# Designing a minibinder against a helix-turn-helix protein

The target is a helix-turn-helix domain-containing protein from Actinomycetes.

Target sequence: MTTYDVTATREGRWWVLTVPELGIAAQVHRLDEADEVSRSVVAAYLDICESDVAVDVSVLLPETTATLLAEAARDEDAARSALADAGAKRRSAVVSLLESGMTQREAARVLGLSPQRINQLVSRP

Starting binder: SSLRELIREAIRIARELARKYGKDESVSLYDPDTGRPVPVLLEIESPDRARITITYRDEDGDRRVVEMEVPL

The predicted pose of the binder on its target:
């Protein structure tokens, strides 16, 4: 059994199904037709049984949608990194005060943090 | 499936048209499940490619249109 890659793109009111290995294109009205139709087209073109054909249909997003999704993912990663950096800076600040000789209670007062928060920041990560 | 059989026959006819005539043609094929006529448009874009349009009914009785371009 051979698996053929199929790409589905929206063009106007149609879904265009492309099978690049074979140079075939097909168009259907609904995306839910894509698996059946692409499998039937490939099997018919090669003159083999549909049971000997598998298709892997990938939907290509519009360029603007794909750009927005990629930007959202990058923004999420940046936010995650910024939160981690802020945590590291808060830990370093507390450690620096304690190394200068302050007690945890004194550091809590100076930084405006609870003693529980100070303890969390200096505990093993 | 019925769609596979219709496409296979359409491709066979398209290859013959490209080789002998080089002209577009409309034909009626028969749905192997229902025996009903299925209109098929064969457009010979070049000796090496055809556009095939099949209007058929799915298992729910709804009309479907499949248009494809295939190398000949």
């Amino acid at each position: 059994m051979t698996t053929y890659d199929v790409t589905a793109t929206r063009e106007g009111r149609w879904w265009v199904l492309t099978v690049p290995e074979l140079g075939i294109a097909a168009q259907v009205h609904r995306l839910d037709e894509a698996d059946e139709v692409s499998r039937s087209v490939v099997a018919a073109y090669l003159d083999i049984c549909e049971s000997d054909v598998a298709v892997d249909v990938s939907v290509l997003l519009p360029e603007t949608t794909a750009t927005l999704l990629a930007e959202a993912a990058r923004d999420e990663d940046a936010a995650r990194s910024a939160l981690a950096d802020a945590g590291a800076k808060r830990r370093s600040a507390v450690v620096s005060l304690l190394e200068s000789g302050m007690t945890q209670r004194e550091a809590a007062r100076v930084l405006g943090l609870s003693p529980q928060r100070i303890n969390q920041l200096v505990s093993r990560p | 499936s019925s769609l596979r059989e219709l496409i296979r026959e359409a491709i066979r006819i398209a290859r013959e048209l490209a080789r002998k005539y080089g002209k577009d043609e409309s034909v009626s094929l028969y749905d192997p499940d229902t025996g009903r006529p299925v209109p098929v448009l064969l457009e010979i874009e070049s000796p090496d490619r055809a556009r095939i349009t099949i209007t058929y009914r799915d298992e729910d009785g709804d009309r479907r249109v499949v248009e494809m371009e295939v190398p000949l």

All structures and binding changes described here are computational predictions, not experimental observations.

## Trial 1: R4F, R64I, V66P, E69L

The binder's helical Arg4 forms a salt bridge with target Asp47. On its fourth strand, Arg64, Val66 and Glu69 meet target Glu33, Val37 and Ala25, respectively. What do R4F, R64I, V66P and E69L do?

Prediction: Together they are neutral, and the starting design stays. Both arginines' salt bridges disappear, but Phe4 and Ile64 keep the packing, which may compensate.

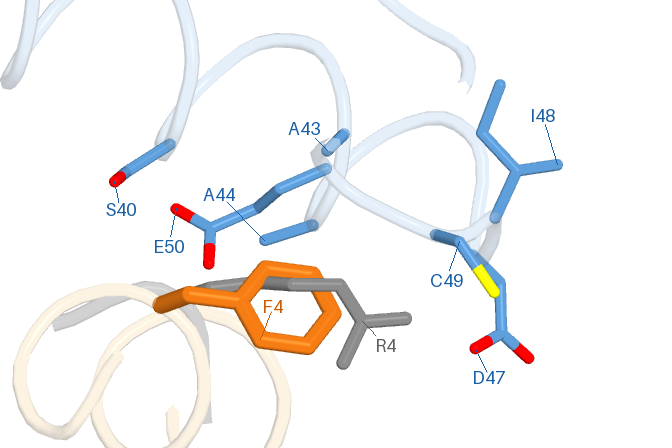
R4F near target Ala43, Ala44, Asp47 and Glu50, with the old side chain gray, the new orange and the target blue. Each close-up shows one of several predicted models, with close polar atoms joined by dashes; some don't hold up in repeat predictions, and the text doesn't count them.

## Trial 2: L3I, R8L, R64A, E67D

Binder Leu3 rests on target Val37 and Ser40, Arg8 and Arg64 pair with target Asp47 and Glu33, and Glu67 hydrogen-bonds backbone to backbone with target Gln27. How do L3I, R8L, R64A and E67D fare?

Prediction: The variant is expected to bind far worse and is dropped. It cannot be placed reliably, leaving the cause unclear.

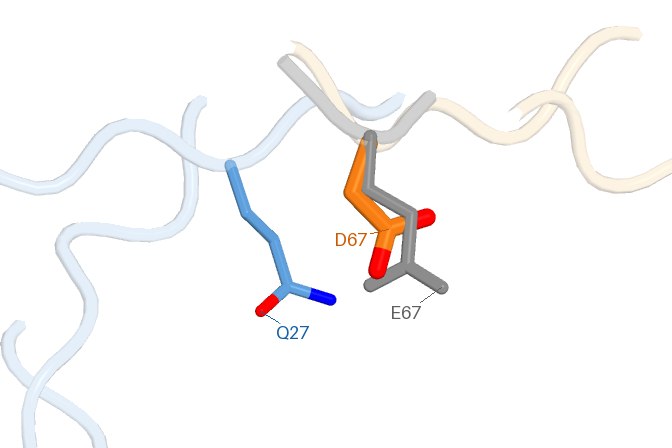
E67D beside target Gln27.

## Trial 3: G22I

Gly22 sits in a binder loop without lasting target contact. Does G22I matter?

Prediction: The replacement is neutral and is not kept, probably because isoleucine also stays clear of the target.

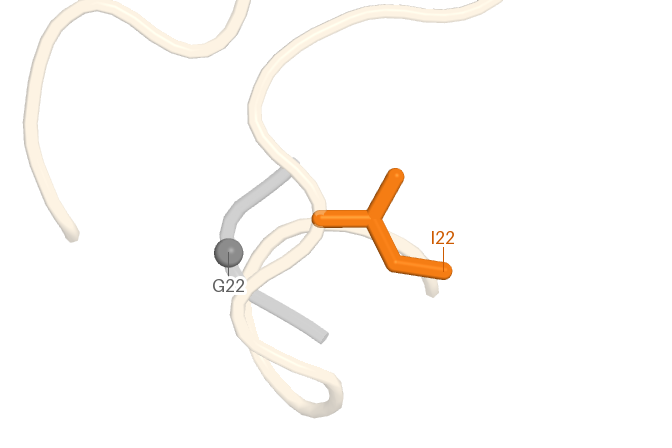
G22I, with no target residue near enough to draw.

## Trial 4: M68W

On the binder's fourth strand, Met68 lies against target Ala26 and Val41. What follows from M68W?

Prediction: It is strongly deleterious and is discarded. No dependable pose emerges; the rigid tryptophan may be too bulky for the space between the target's strand and helix.

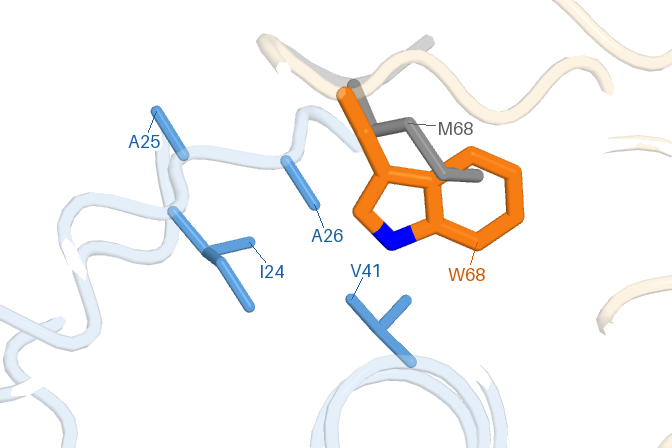
M68W overlaid on the earlier pose, near target Ile24, Ala25, Ala26 and Val41.

## Trial 5: S1R, R4Y, I7F, R15W

Binder Ser1 hydrogen-bonds to target Ser40 and Glu50. Along the binder helix, Arg4 pairs with target Asp47, Ile7 meets target Ser40, Val41 and Ala44, and Arg15 grazes target Tyr45. What about S1R, R4Y, I7F and R15W?

Prediction: Far inferior by the score, the set is rejected. Its placement is uncertain, though the aromatic rings might crowd the facing helices.

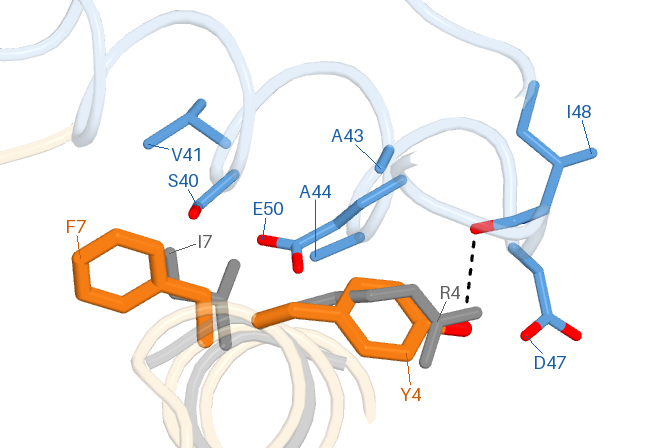
R4Y and I7F near target Ser40, Val41, Ala44 and Asp47.

## Trial 6: I13Y, A14L, R57Y, V70I

Binder Ile13 and Ala14, in the helix, and Arg57, in the third strand, lack persistent target contacts, while Val70 touches target Ile24 and Tyr45. What comes of I13Y, A14L, R57Y and V70I?

Prediction: The combination is strongly deleterious, yields no trustworthy pose and is dropped. Larger residues could disturb the binder's own fold, but no replacement is isolated.

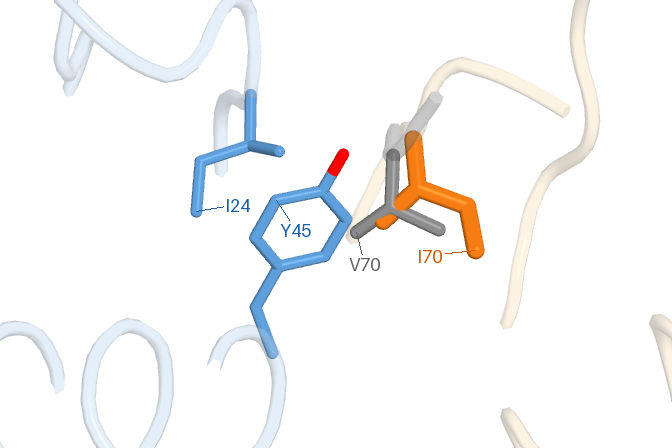
V70I beside target Ile24 and Tyr45.

## Trial 7: S1A, R4A, M68R

Binder Ser1 and Arg4 make polar links to target Ser40, Asp47, Ile48 and Glu50, and Met68 covers target Ala26 and Val41. How do S1A, R4A and M68R perform?

Prediction: Computed binding is far worse, with no clear pose, and the starting design stays. Lost side-chain bonds or a charge facing a nonpolar patch could be responsible.

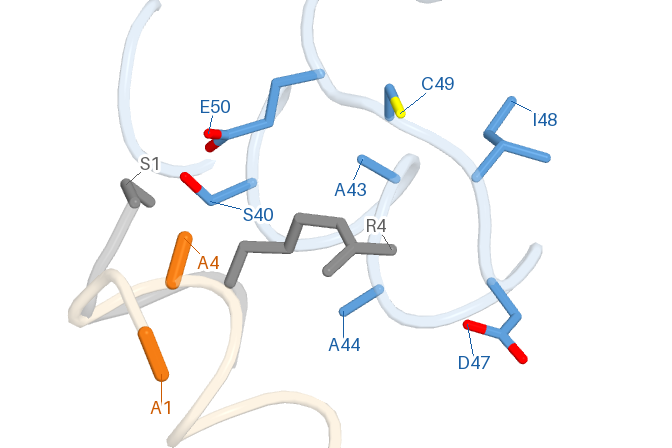
R4A and S1A overlaid on the earlier pose, near target Ser40, Asp47 and Glu50.

## Trial 8: S1W, R8F, E67L

Binder Ser1 bonds to target Ser40 and Glu50, Arg8 to target Asp47, and Glu67 to the backbone of target Gln27. What happens with S1W, R8F and E67L?

Prediction: The design is inferior by the score and is set aside. Leu67 adds packing against target Trp14 and Gln27, but Trp1 loses hold of the target and Phe8 cannot form the salt bridge. The polar losses probably outweigh the gain.

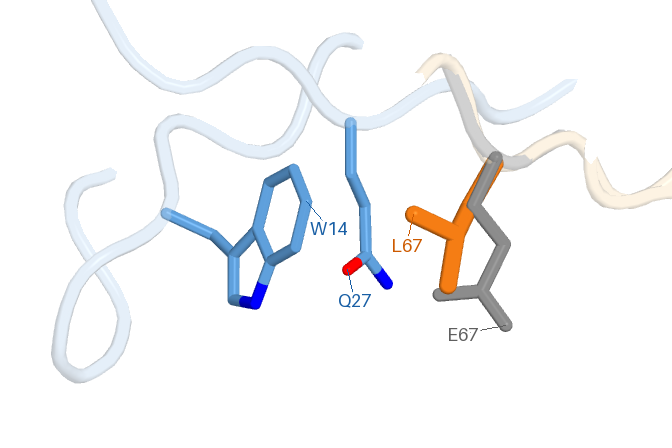
E67L beside target Trp14 and Gln27.

## Trial 9: R8K, D62E, V65E

Binder Arg8 contacts target Ala44 and Asp47. On the fourth strand, Asp62 has no regular target partner and Val65 leans on target Trp14. What do R8K, D62E and V65E bring?

Prediction: They are beneficial, giving the best design so far. Lys8 keeps the salt bridge and adds packing against target Asp47, while Glu65 only brushes target Trp14, Gln27 and His29. Lysine may fit better, but its share cannot be separated here.

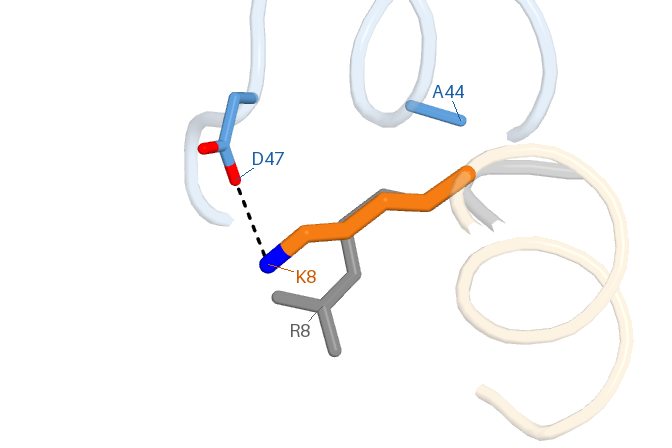
R8K beside target Ala44 and Asp47.

## Trial 10: R4K, R64N, E65Q, V70Q

Binder Arg4 pairs with target Asp47, Arg64 and Glu65 skim the target, and Val70 sits against target Ile24 and Tyr45. Where do R4K, R64N, E65Q and V70Q lead?

Prediction: The variant is expected to bind far worse and is discarded. The pose shifts, Lys4 lacks the salt bridge and Gln70 disengages, perhaps because an amide suits that hydrophobic spot poorly. New hydrogen bonds from Asn64 to target His29 and Glu33 apparently cannot compensate.

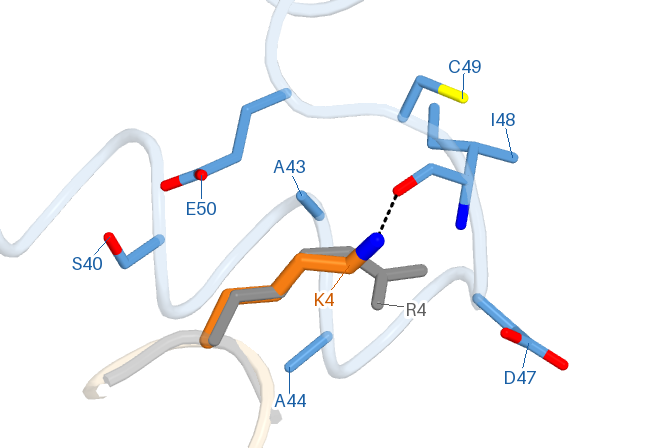
R4K near target Ser40, Asp47, Ile48 and Glu50.

## Trial 11: E65D, E67N, P71L

Binder Glu65 lightly touches target Trp14, Gln27 and His29, Glu67 bonds to target Gln27, and Pro71 nestles against target Gly23 and Tyr45. What is the effect of E65D, E67N and P71L?

Prediction: Strongly deleterious, they are not kept. The backbone bonds at binder positions 67 and 71 survive, but Leu71 loses proline's packing, suggesting that the compact ring matters. Binder Arg49 also loses its bond to target Gly23.

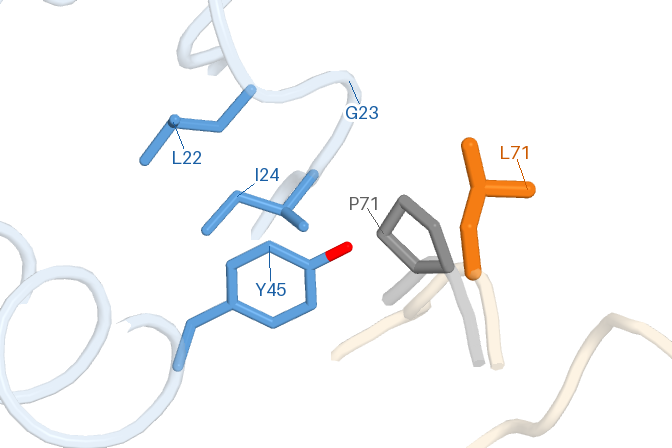
P71L near target Leu22, Gly23, Ile24 and Tyr45.

## Trial 12: E67P

Binder Glu67 holds target Gln27 through a backbone hydrogen bond. What does E67P change?

Prediction: The replacement is beneficial and is carried forward. Pro67 retains the bond, which its carbonyl can accept, and presses against target Trp14 and Gln27. This nonpolar contact likely explains the gain, although binder Val66 loses its packing and Pro71 its backbone bond.

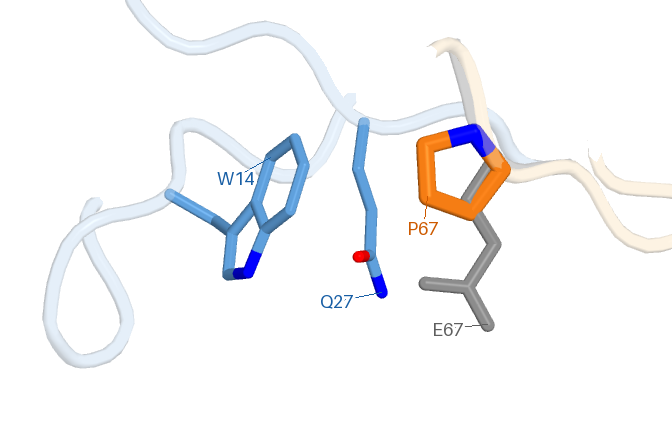
E67P beside target Trp14 and Gln27.

## Trial 13: P67I, M68I, E69T, V70L

Binder Pro67 now touches target Trp14 and Gln27, while Met68, Glu69 and Val70 meet target Ala26, Ala25 and Tyr45, respectively. How does the strand take P67I, M68I, E69T and V70L?

Prediction: Superior by the score, this becomes the best design so far. Ile68 rests on target Val41, the other three keep their partners, and binder Val66 and Pro71 regain their lost contacts. Isoleucine and threonine favor strands and may steady the pairing, though the credit belongs to the set.

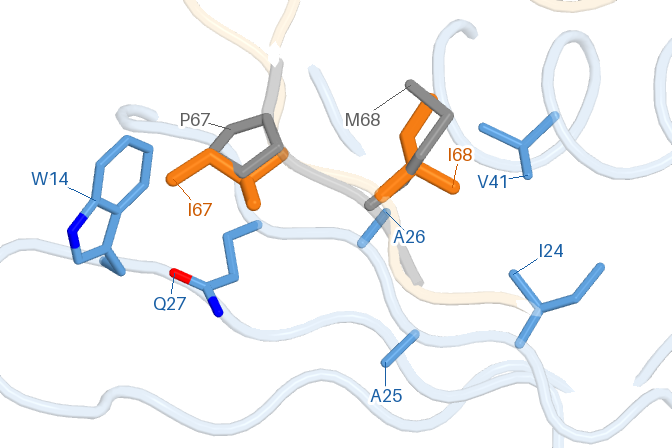
P67I and M68I near target Trp14, Ala26, Gln27 and Val41.

## Trial 14: K8R

Binder Lys8 forms a salt bridge with target Asp47. What if K8R restores arginine?

Prediction: The change is neutral, so lysine stays. Arg8 only grazes target Ala44 and Asp47, suggesting that this salt bridge is not decisive here.

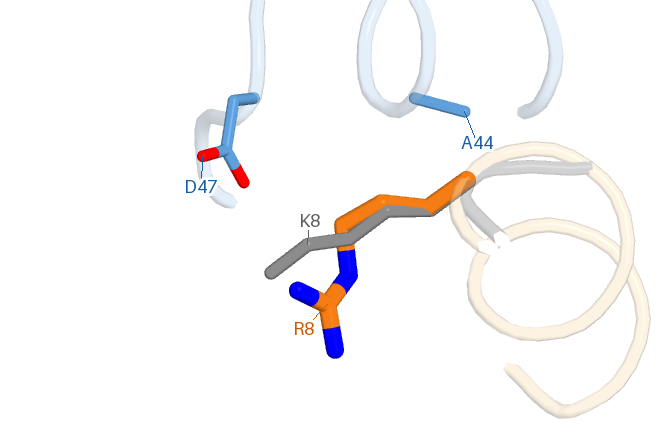
K8R beside target Ala44 and Asp47.

## Trial 15: R36K, L42I, T69S

Arg36 and Leu42, in the binder's second strand, have no stable target contacts, while Thr69 bonds to target Ala25. Do R36K, L42I and T69S make a difference?

Prediction: Modelled binding is about the same, and they are not adopted. Ser69 keeps the bond, as expected for a link between backbones.

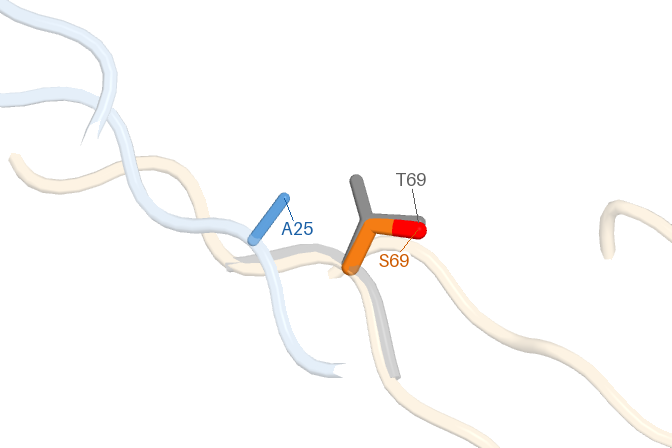
T69S beside target Ala25.

## Trial 16: L3R, I7M, R51K, E65Q

Binder Leu3 and Ile7 together cover target Val37, Ser40, Val41 and Ala44. Arg51, in the third strand, brushes target Gln27, and Glu65 now hydrogen-bonds to target His29. What results from L3R, I7M, R51K and E65Q?

Prediction: The design is far inferior by the score and is rejected. Arg3 disengages, Met7 shifts its packing toward target Val37, and the hydrogen bonds at binder positions 1 and 65 vanish. Replacing leucine with a charged residue plausibly unsettles the helix contact.

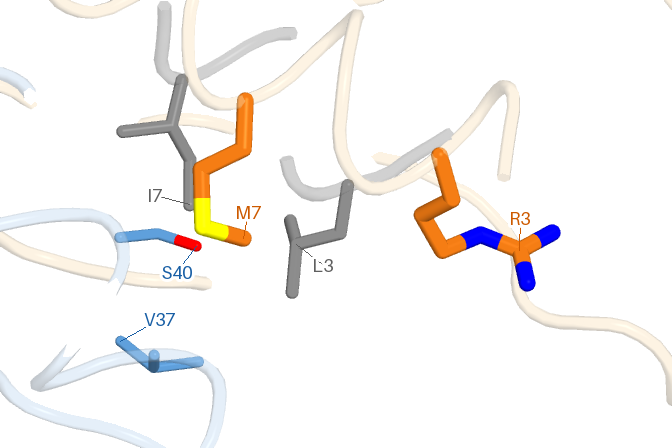
I7M and L3R near target Val37 and Ser40, with the old binder overlaid on the new pose.

## Trial 17: I7K, K8R, E65R, I67S

Binder Ile7 and Lys8 contact the target around Val41 and Asp47, while Glu65 and Ile67 both touch target Trp14. How do I7K, K8R, E65R and I67S turn out?

Prediction: They are strongly deleterious and are dropped. No reliable pose is found. Since K8R alone is neutral, the lost isoleucines or the charge reversal at position 65 are likelier causes.

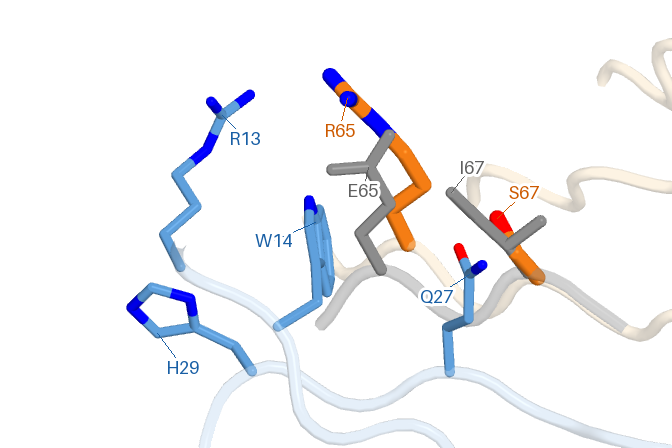
I67S and E65R near target Arg13, Trp14, Gln27 and His29.

## What does this target want from a binder?

The overall best design combines trials 9, 12 and 13. It is predicted to bind far better than the start, with a confidently modelled interface.

Final binder: SSLRELIKEAIRIARELARKYGKDESVSLYDPDTGRPVPVLLEIESPDRARITITYRDEDGERREVIITLPL

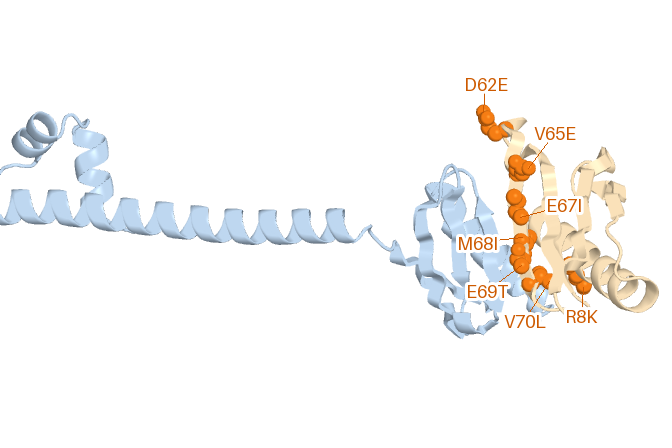
The final complex, with the target pale blue, the binder pale orange and side chains changed from the start as orange spheres.

The predictions favor a binder strand whose backbone pairs with target Gln27 and Ala25 at positions 67 and 69. Position 67 does well with proline or isoleucine against target Trp14, while 69 tolerates several side chains. Nonpolar Ile68, Leu70 and Pro71 cover target Val41 and Tyr45.

On the binder helix, they favor aliphatic residues at 3, 7 and 11, facing the target from Val37 to Tyr45. Binder Ser1 supplies hydrogen bonds, and positive residues at 4 and 8 meet target Asp47, although individual salt bridges appear dispensable.

They disfavor tryptophan at binder position 68. Less certainly, since the replacements come in groups, they also disfavor charged or polar residues at 3, 7, 68 and 70, several aromatics along the helix, and the loss of Ser1 or Pro71.